The nanobody in this study covers a patch of the heme-degrading monooxygenase HmoA, from Streptomycetaceae, made up of a helical face, an adjoining loop and nearby strands. Each complex here is a computer model, and each binding outcome is predicted from it rather than measured.

Target sequence: MVLEIAAMEIRAGAEDEFTAAYAEVRRSVLTHPGVHEIRLVRGVESTSRFMLLVEWEDVSTHEKFRQSEQFQTWRWTLAPYLAAPSQGEHYRDV

Starting nanobody: QVQLQESGGGLVQAGGSLRLSCAASGNTSLIDQVGWYRQAPGKEREFVAGIGSVGVNLADSVKGRFTISRDNAKNTVYLQMNSLKPEDTAVYYCAALLRGRYGAYWGQGTQVTVSS

Structure prediction before any mutation:
């Protein structure tokens, strides 16, 4: 198990639309084998800052998902809401 | 950083054709996909077409009328728009998706106006 963490800055004023768009595409990603959990959390202090947390079986499973139509739909759906591109990284429990 | 420069927009009568170009420069080796969005006045940006290693993706509203292609030697992606309708009127934006990143780099947009 690895945890992907991606900090996302959302365009000011687009936060509610982003959340709605995320909810629409979240279900298809959860059906992909090797995705165990997806959480999207919103900053309390910085209300345009979100954190995407995805629990993967392993990094190779995430790489395989990157080739899927579901992931392409996810990327094309959510891209307009981000103020700038962001990068996810993978972590393990200590 | 990636910079995107659109060209090829303009005014055209319904039923006509236009070809949009998106030239990428900067750190282009990291580009995974390039695509097009459009935004009509008072509407949100909507996906039109994308191309990358996974293949081509077209929005249902443009299937059969638009095609997307790329010239890797020139780092340029083309959107061929045929059988244009007034509802295709919008600012068309090029977008680049990089490997391992969420979100997109955006071009400045090019206006397409389809008169009836």
């Amino acid at each position: 198990m690895v945890l992907e963490i991606a900090a996302m800055e959302i365009r000011a004023g687009a936060e509610d639309e982003f959340t709605a768009a995320y909810a629409e595409v979240r279900r298809s990603v959860l059906t992909h084998p090797g995705v165990h959990e997806i959480r999207l959390v919103r900053g309390v202090e910085s209300t345009s800052r979100f954190m995407l947390l995805v629990e993967w079986e392993d990094v190779s499973t995430h790489e395989k998902f990157r080739q899927s139509e579901q992931f392409q739909t996810w990327r094309w759906t959510l891209a307009p809401y981000l103020a700038a591109p962001s990068q996810g990284e993978h972590y393990r429990d200590v | 950083q990636v910079q995107l420069q659109e060209s090829g927009g303009g005014l055209v009568q319904a039923g006509g054709s236009l070809r949009l170009s998106c030239a990428a420069s900067g750190n282009t080796s990291l580009i995974d996909q390039v695509g097009w969005y459009r935004q009509a006045p008072g509407k949100e940006r909507e996906f039109v077409a994308g191309i990358g290693s996974v293949g081509v993706n077209l929005a249902d509203s443009v299937k059969g009328r638009f095609t997307i292609s790329r010239d890797n030697a020139k780092n340029t992606v083309y959107l061929q728009m045929n059988s244009l309708k007034p509802e295709d009127t919008a600012v068309y934006y090029c977008a680049a998706l990089l490997r391992g990143r969420y979100g997109a780099y955006w071009g400045q947009g090019t206006q397409v106006t389809v008169s009836s």

Numbering runs sequentially along each chain, not by an antibody scheme. Every mutant is made from the template, the best design so far. Edited residues always belong to the binder, and the residues they touch belong to the target.

## Mutant 1

In CDR3, Gly100 grazes the target, while Tyr102 hydrogen-bonds to target Glu4, packs against Glu4, Ala6, Met8 and Leu52, and pairs backbones with Ser86. In the model, do Gly100Trp and Tyr102Trp tighten or loosen the complex?

Result: Neither; predicted binding is about the same, and the template stays. Trp100 reaches target His62, Glu63 and His90 and pairs backbones with Gly88. Trp102 keeps both hydrogen bonds and lies against Met8, Leu52, Phe71, Trp74 and Arg75, suggesting that another aromatic ring can serve here. The added contacts bring no evident gain.

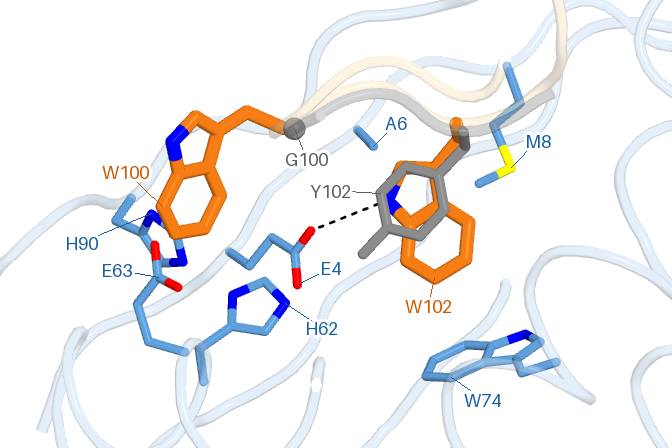
Tyr102Trp and Gly100Trp, with old side chains gray, new ones orange, and target residues including Glu4, Met8 and His62 blue. Throughout, dashed lines are the polar contacts of just the one model drawn; the text follows the consensus of the predictions, so the two can differ.

## Mutant 2

Binder Arg101 rests on target Ser86 and Gln87, and Tyr102 sits against the strands. What are Arg101Asn and Tyr102Ser likely to do to binding?

Result: Likely diminish it. Asn101 touches target Pro85 and Ser86, while Ser102 keeps only the backbone bond to Ser86. Losing the ring is a plausible cause, although the edits are not tested separately.

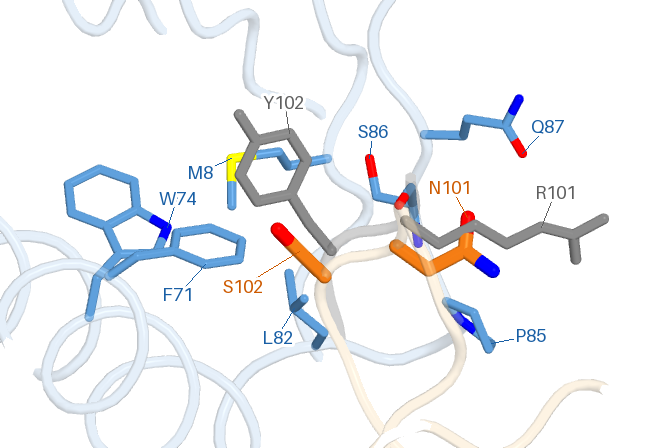
Tyr102Ser and Arg101Asn beside target Met8, Pro85, Ser86 and Gln87.

## Mutant 3

Asp32 in CDR1 forms a salt bridge with target Arg75, and Gly103 in CDR3 skims Ala79, Leu82 and Pro85. What consequence do you predict for target engagement from Asp32Tyr and Gly103Asp?

Result: Probably far weaker engagement. No reliable pose emerges, so contacts cannot explain the loss. Tyrosine cannot form the salt bridge, and position 103 may lack room for a side chain.

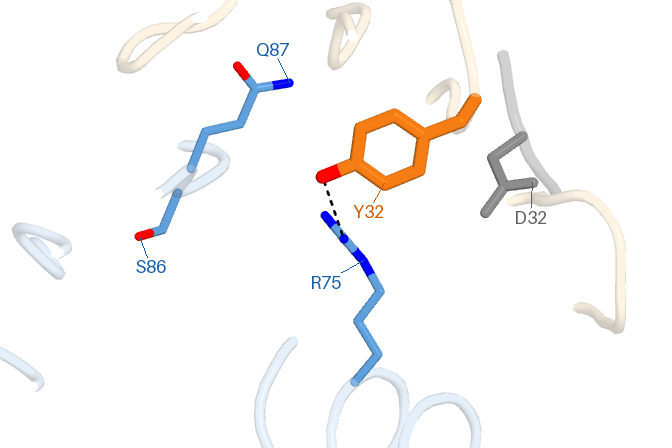
Asp32Tyr with target Arg75, Ser86 and Gln87.

## Mutant 4

Leu97 in CDR3 lies against target Arg75 and Trp76. Binder Asp32 pairs with Arg75, Gly100 makes slight contact, and Tyr102 covers the strands. In the model, do Asp32Gln, Leu97Phe, Gly100Gln and Tyr102Asn tighten or loosen the complex?

Result: They greatly loosen the modelled complex, and the pose shifts. Gln32 hydrogen-bonds to target Arg75, Phe97 adds Ala79, and Gln100 hardly engages. Asn102 keeps the Ser86 bond but leaves the strands to hydrogen-bond with Arg66. The lost charge and lost tyrosine ring are the likeliest causes.

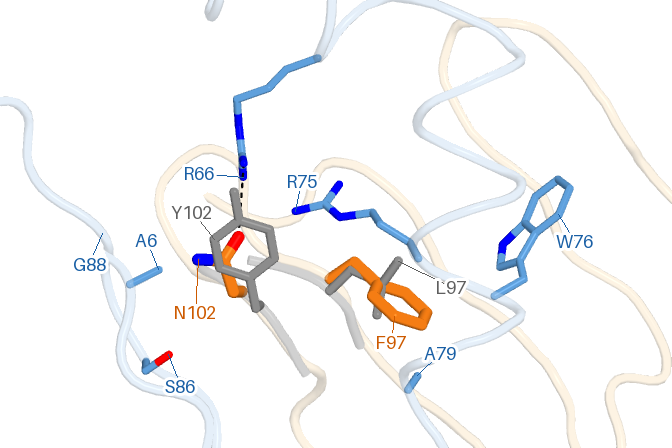
Tyr102Asn and Leu97Phe among target Ala6, Arg66, Arg75, Trp76 and Ala79.

## Mutant 5

Gly35 in CDR1 just brushes target Trp76, and Gly103 sits lightly by Ala79, Leu82 and Pro85. What are Gly35Met and Gly103Val likely to do to binding?

Result: Likely diminish it sharply. The binder adopts a different pose, with Met35 on target Pro85 and Val103 grazing Gln87. One or both glycines may be needed for a close approach.

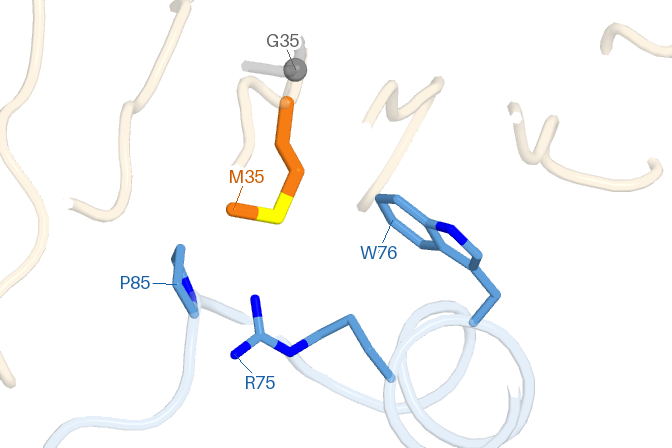
Gly35Met near target Arg75, Trp76 and Pro85, with the old binder laid onto the new pose.

## Mutant 6

Binder Leu97 contacts target Arg75 and Trp76, while Ala104 in CDR3 scarcely reaches Ala79 and Pro85. How do you expect Leu97Tyr and Ala104Val to affect target engagement?

Result: Probably much weaker engagement, with no dependable pose to inspect. The tyrosine hydroxyl or the branched valine may fit poorly against the helix, but that is conjecture.

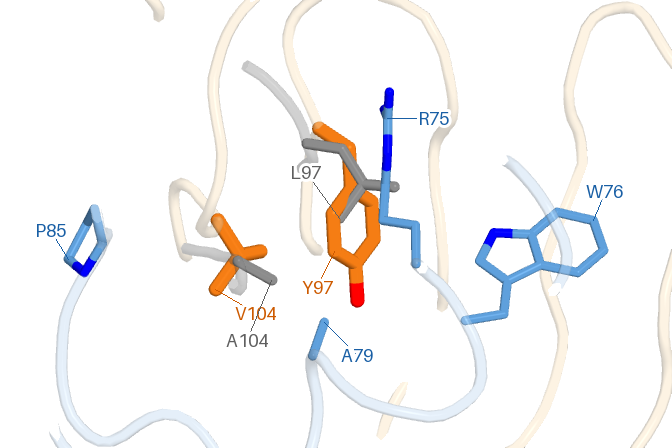
Leu97Tyr and Ala104Val with target Arg75, Trp76, Ala79 and Pro85.

## Mutant 7

Binder Asp32 and Leu97 both engage target Arg75, Leu97 also meets Trp76, and Gly103 and Ala104 skim Ala79 and Pro85. Do Asp32Gln, Leu97Glu, Gly103Thr and Ala104His tighten or loosen the computed complex?

Result: They are predicted to loosen it severely, and the binder cannot be placed with confidence. Removing a salt bridge, charging a hydrophobic contact and enlarging two small residues could each contribute.

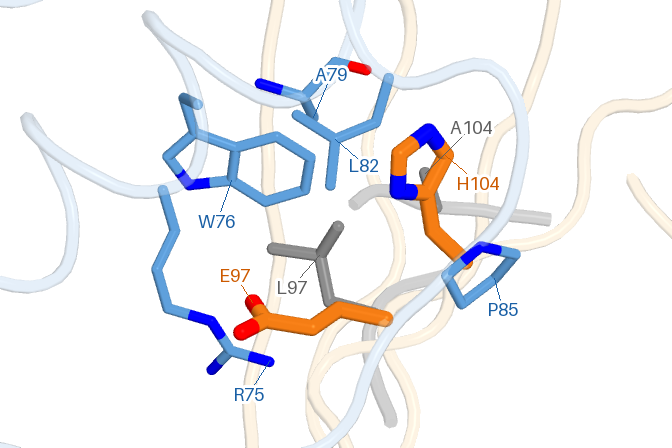
Leu97Glu and Ala104His, laid onto the template's pose, near target Arg75, Trp76 and Pro85.

## Mutant 8

Gln33 in CDR1 hydrogen-bonds to target Gln72 and leans on Trp76. In CDR2, Gly50 grazes Trp76 and Val54 contacts Gln67 and Gln72, while Ala104 in CDR3 lies near Pro85. What are Gln33Tyr, Gly50Trp, Val54Leu and Ala104Met likely to do to binding?

Result: Likely diminish it greatly. There is no trustworthy pose to show why, but every edit adds bulk, so crowding is a reasonable guess.

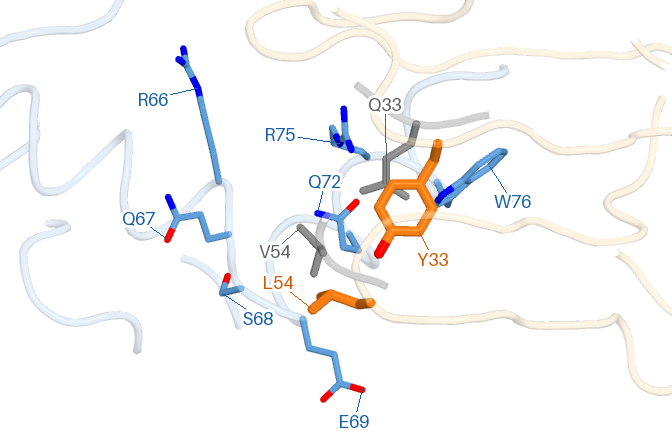
Val54Leu and Gln33Tyr beside target Gln67, Gln72 and Trp76.

## Mutant 9

Binder Val34 brushes target Trp76, Ser53 brushes Gln67, and Val54 rests on Gln67 and Gln72. In CDR3, Leu98 makes a backbone hydrogen bond to Arg75. What do you predict for engagement after Val34Leu, Ser53Asn, Val54Thr and Leu98Asp?

Result: Probably little change, so the starting design remains the template. Leu34 still brushes target Trp76, Asn53 has no stable partner, Thr54 keeps Gln67, and Asp98 only grazes Arg75. The lost contacts appear dispensable.

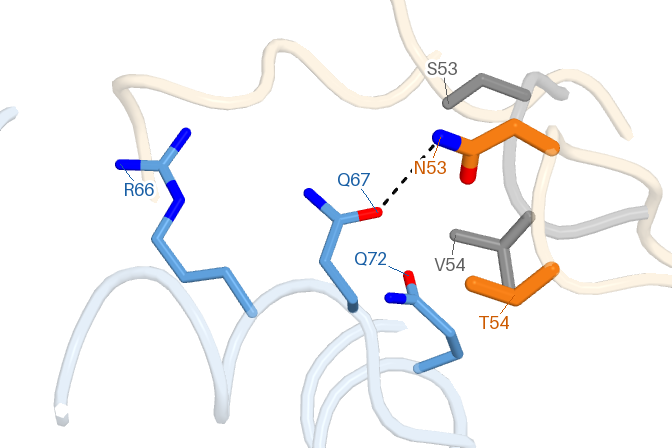
Val54Thr and Ser53Asn with target Arg66, Gln67 and Gln72.

## Mutant 10

Asn57 in CDR2 has no lasting target contact, and binder Arg101 lies on Ser86 and Gln87. In the model, do Asn57Asp and Arg101Leu tighten or loosen the complex?

Result: They tighten the modelled complex, and this mutant becomes the template. Asp57 gains a hydrogen bond to target Trp76, plausibly accepting it from the indole NH, while Leu101 packs against Gln87. The new bond is an attractive explanation, but either edit could be responsible.

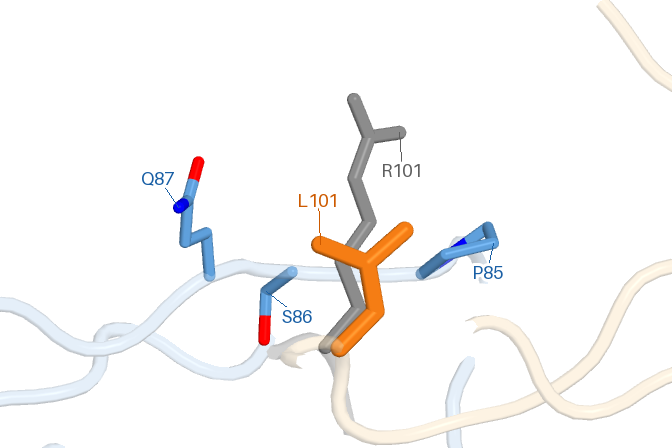
Arg101Leu beside target Pro85, Ser86 and Gln87.

## Mutant 11

Binder Gln33 touches target Gln72 and Trp76, and Leu97 touches Arg75 and Trp76. Gly52 in CDR2 has no stable partner, and Gly100 skims Arg66 and the target loop. What are Gln33Ala, Gly52Thr, Leu97Phe and Gly100Glu likely to do to binding?

Result: Likely enhance it, and all four edits join the template. Ala33 packs against target Arg75 and Trp76, Thr52 against Trp76, and Phe97 against Arg75, Trp76 and Ala79. Glu100 rests on Arg66, though close to the like-charged Glu63. Fuller packing around Trp76 may outweigh the loss of the Gln72 contacts and of binder Leu98's backbone bond, but no single edit can take the credit.

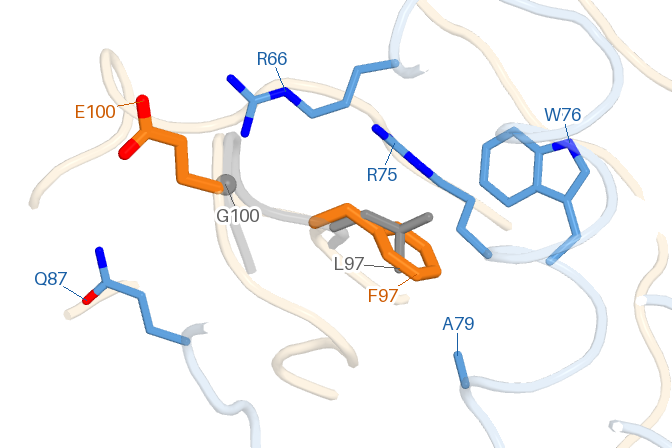
Leu97Phe and Gly100Glu with target Arg66, Arg75, Trp76 and Ala79.

## Mutant 12

Neither Ser29 in CDR1 nor Leu98 in CDR3 makes a persistent target contact in this template. What consequence for engagement do you expect from Ser29Gly and Leu98Met?

Result: Probably no real change, and the template is kept. Neither new residue settles on the target, which likely explains the tolerance.

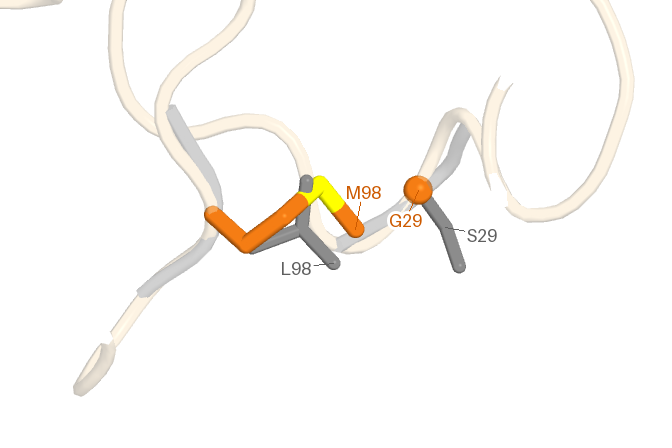
Ser29Gly and Leu98Met, with no target residue close enough to draw.

## Mutant 13

Binder Gly50 lightly touches target Trp76, as Gly103 does Leu82 and Pro85. Do Gly50Val and Gly103Leu tighten or loosen the modelled complex?

Result: They are predicted to loosen it drastically, leaving no credible pose. Every mutant that replaces either glycine fares badly, hinting at tight space, although neither position is edited alone.

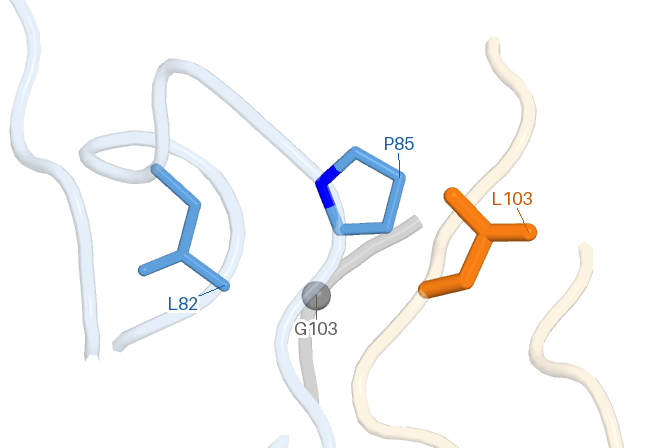
Gly103Leu next to target Leu82 and Pro85.

## Mutant 14

Binder Val34, Gly35 and Gly50 all graze target Trp76, while Tyr102 holds the strands and Ser86. What are Val34Ile, Gly35Val, Gly50Tyr and Tyr102Gln likely to do to binding?

Result: Likely diminish it severely. The pose is too uncertain to read, but crowding around target Trp76 and losing the ring at binder position 102 would both fit the earlier mutants.

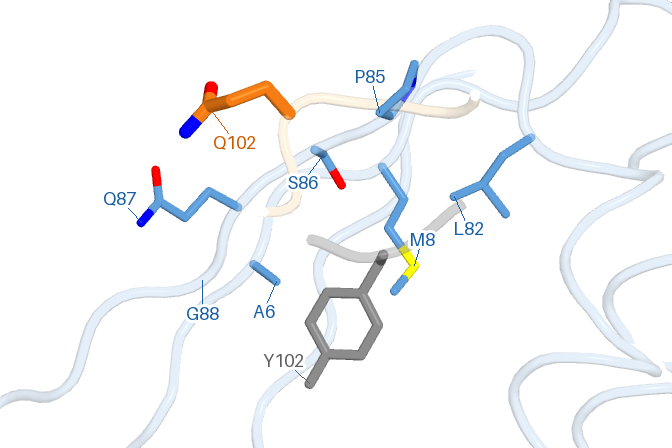
Tyr102Gln, laid onto the template's pose, near target Ala6, Met8 and Ser86.

## Mutant 15

Binder Asp32 pairs with target Arg75, and Ala33 contacts Arg75 and Trp76. Binder Thr52 and Asp57 both pack against Trp76, and Asp57 also hydrogen-bonds to it. How do you predict Asp32Glu, Ala33Trp, Thr52Met and Asp57Tyr affect engagement?

Result: Probably far weaker engagement. Glu32 keeps the salt bridge and Trp33 touches target Trp76, but Met52 turns to Gln72 and Tyr57 only skims Glu69 and Gln72. The larger side chains seem to undo the close fit around Trp76, including its hydrogen bond.

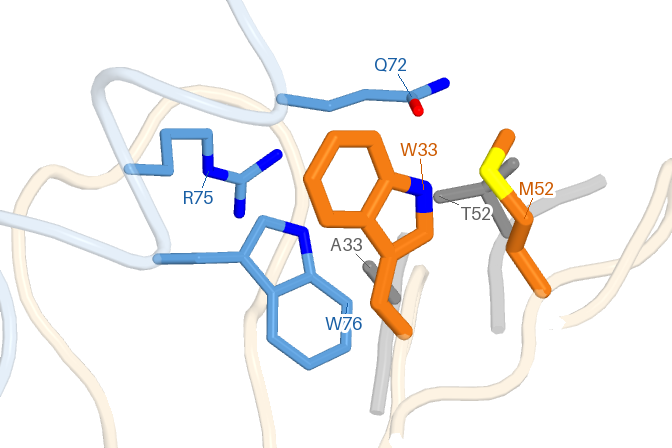
Ala33Trp and Thr52Met with target Gln72, Arg75 and Trp76.

## Mutant 16

Binder Gly50 borders target Trp76, and Glu100 lies on Arg66 near Glu63. In the model, do Gly50Asn and Glu100Leu tighten or loosen the complex?

Result: They loosen the modelled complex greatly. Leu100 still contacts target Arg66. Asn50 now presses on Trp76, while binder Tyr37 and Phe47 lose their packing there and Asp57 loses its hydrogen bond. A side chain at position 50 may displace better partners, though the lost charge at 100 could also matter.

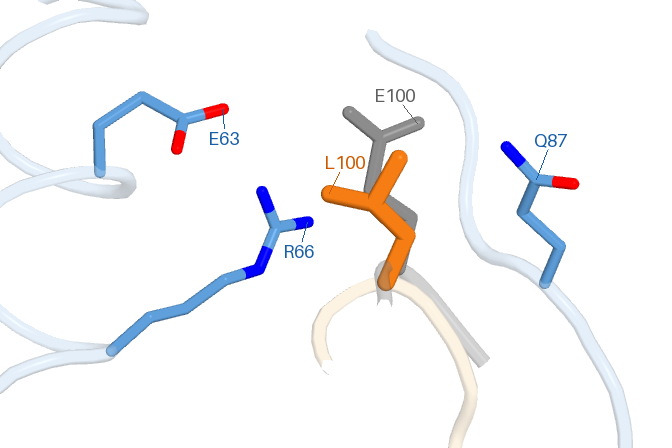
Glu100Leu beside target Glu63, Arg66 and Gln87.

## Mutant 17

Val56 and Leu58 in CDR2, like Leu98 and Arg99 in CDR3, have no consistent target contact. What are Val56Thr, Leu58Tyr, Leu98Phe and Arg99Glu likely to do to binding?

Result: Likely next to nothing, and the template stands. Glu99 faintly touches target Arg66, Phe71 and Arg75, and the others stay clear. These side chains seem too peripheral for even a charge reversal to matter much.

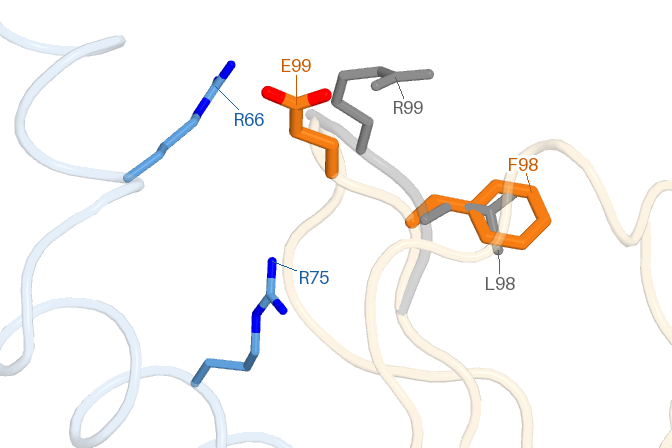
Arg99Glu and Leu98Phe with target Arg66 and Arg75.

## Mutant 18

Binder Asp57 hydrogen-bonds to target Trp76, and Phe97 spans Arg75, Trp76 and Ala79. What consequence do you predict for engagement from Asp57Asn and Phe97Pro?

Result: Probably much weaker engagement, despite a new salt bridge from binder Arg99 to target Glu63. Asn57 merely brushes Gln72 and Trp76, and both Pro97 and binder Trp106 fall short of Ala79. The lost hydrogen bond, thinner packing or proline's constraint on the backbone could each be responsible.

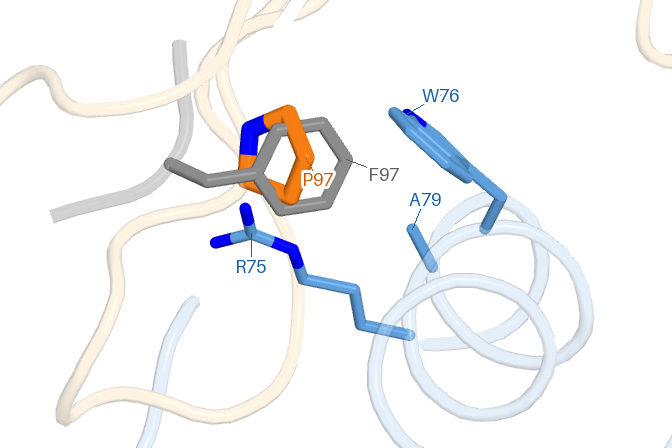
Phe97Pro against target Arg75, Trp76 and Ala79.

## Mutant 19

Binder Asp32 pairs with target Arg75, Glu100 rests on Arg66, Leu101 on Pro85 and Gln87, and Tyr102 on the strands. Do Asp32Gln, Glu100Leu, Leu101Phe and Tyr102Thr tighten or loosen the computed complex?

Result: They are predicted to loosen it greatly. Gln32 trades the salt bridge for a hydrogen bond to target Arg66, Leu100 hardly makes contact, and Phe101 lies on Ser86 and Gln87. Thr102 retains only its backbone bond to Ser86. Losing both the salt bridge and the tyrosine ring plausibly explains much of the drop.

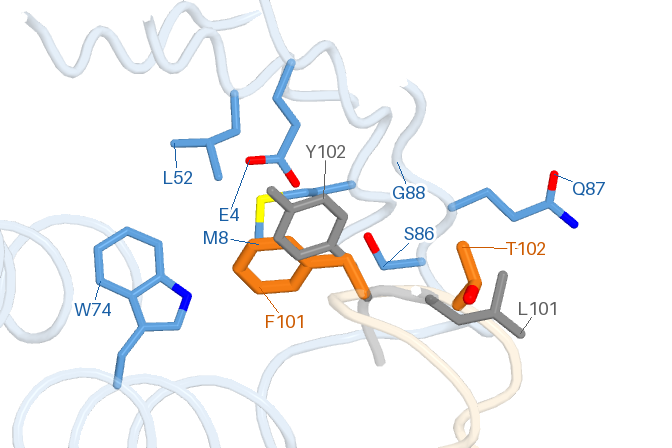
Tyr102Thr and Leu101Phe near target Glu4, Met8, Ser86 and Gln87, with the old binder laid onto the new pose.

## The final design

The best design overall is mutant 11, which is predicted to bind better than the start. It carries Gln33Ala, Gly52Thr, Asn57Asp, Leu97Phe, Gly100Glu and Arg101Leu.

Final sequence: QVQLQESGGGLVQAGGSLRLSCAASGNTSLIDAVGWYRQAPGKEREFVAGITSVGVDLADSVKGRFTISRDNAKNTVYLQMNSLKPEDTAVYYCAAFLRELYGAYWGQGTQVTVSS

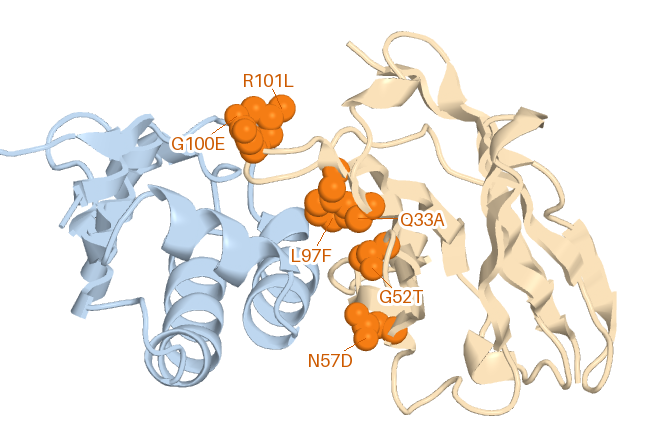
The final complex, with the target pale blue, the binder pale orange, and side chains that differ from the start as orange spheres.

## What this target wants

The predictions favor a binder that closely surrounds target Trp76 and its helix. In the best design this means a small Ala33, a modest Thr52, a hydrogen-bond acceptor in Asp57 and a hydrophobic Phe97. Framework aromatics complete the fit: binder Tyr37 and Phe47 lie against Trp76, Tyr37 also bonds to its backbone, and Trp106 covers target Ala79 and Pro80.

They also favor an acidic residue at binder position 32, paired with target Arg75, and a tyrosine or tryptophan at 102, reaching target Glu4, Met8 and Leu52. Binder Glu100 and Leu101 accompany predicted gains, while positions 29, 53, 54, 56, 58, 98 and 99 can change with little predicted effect.

The predictions argue against replacing binder Gly35, Gly50 or Gly103, enlarging Ala104, placing bulky residues at 33, 52 and 57, putting glutamate, proline or tyrosine at 97, or removing the ring at 102. Because every mutant combines edits, these preferences are inferred from groups of changes. Together they favor keeping the salt bridge and the aromatic anchor while packing around target Trp76 without crowding it.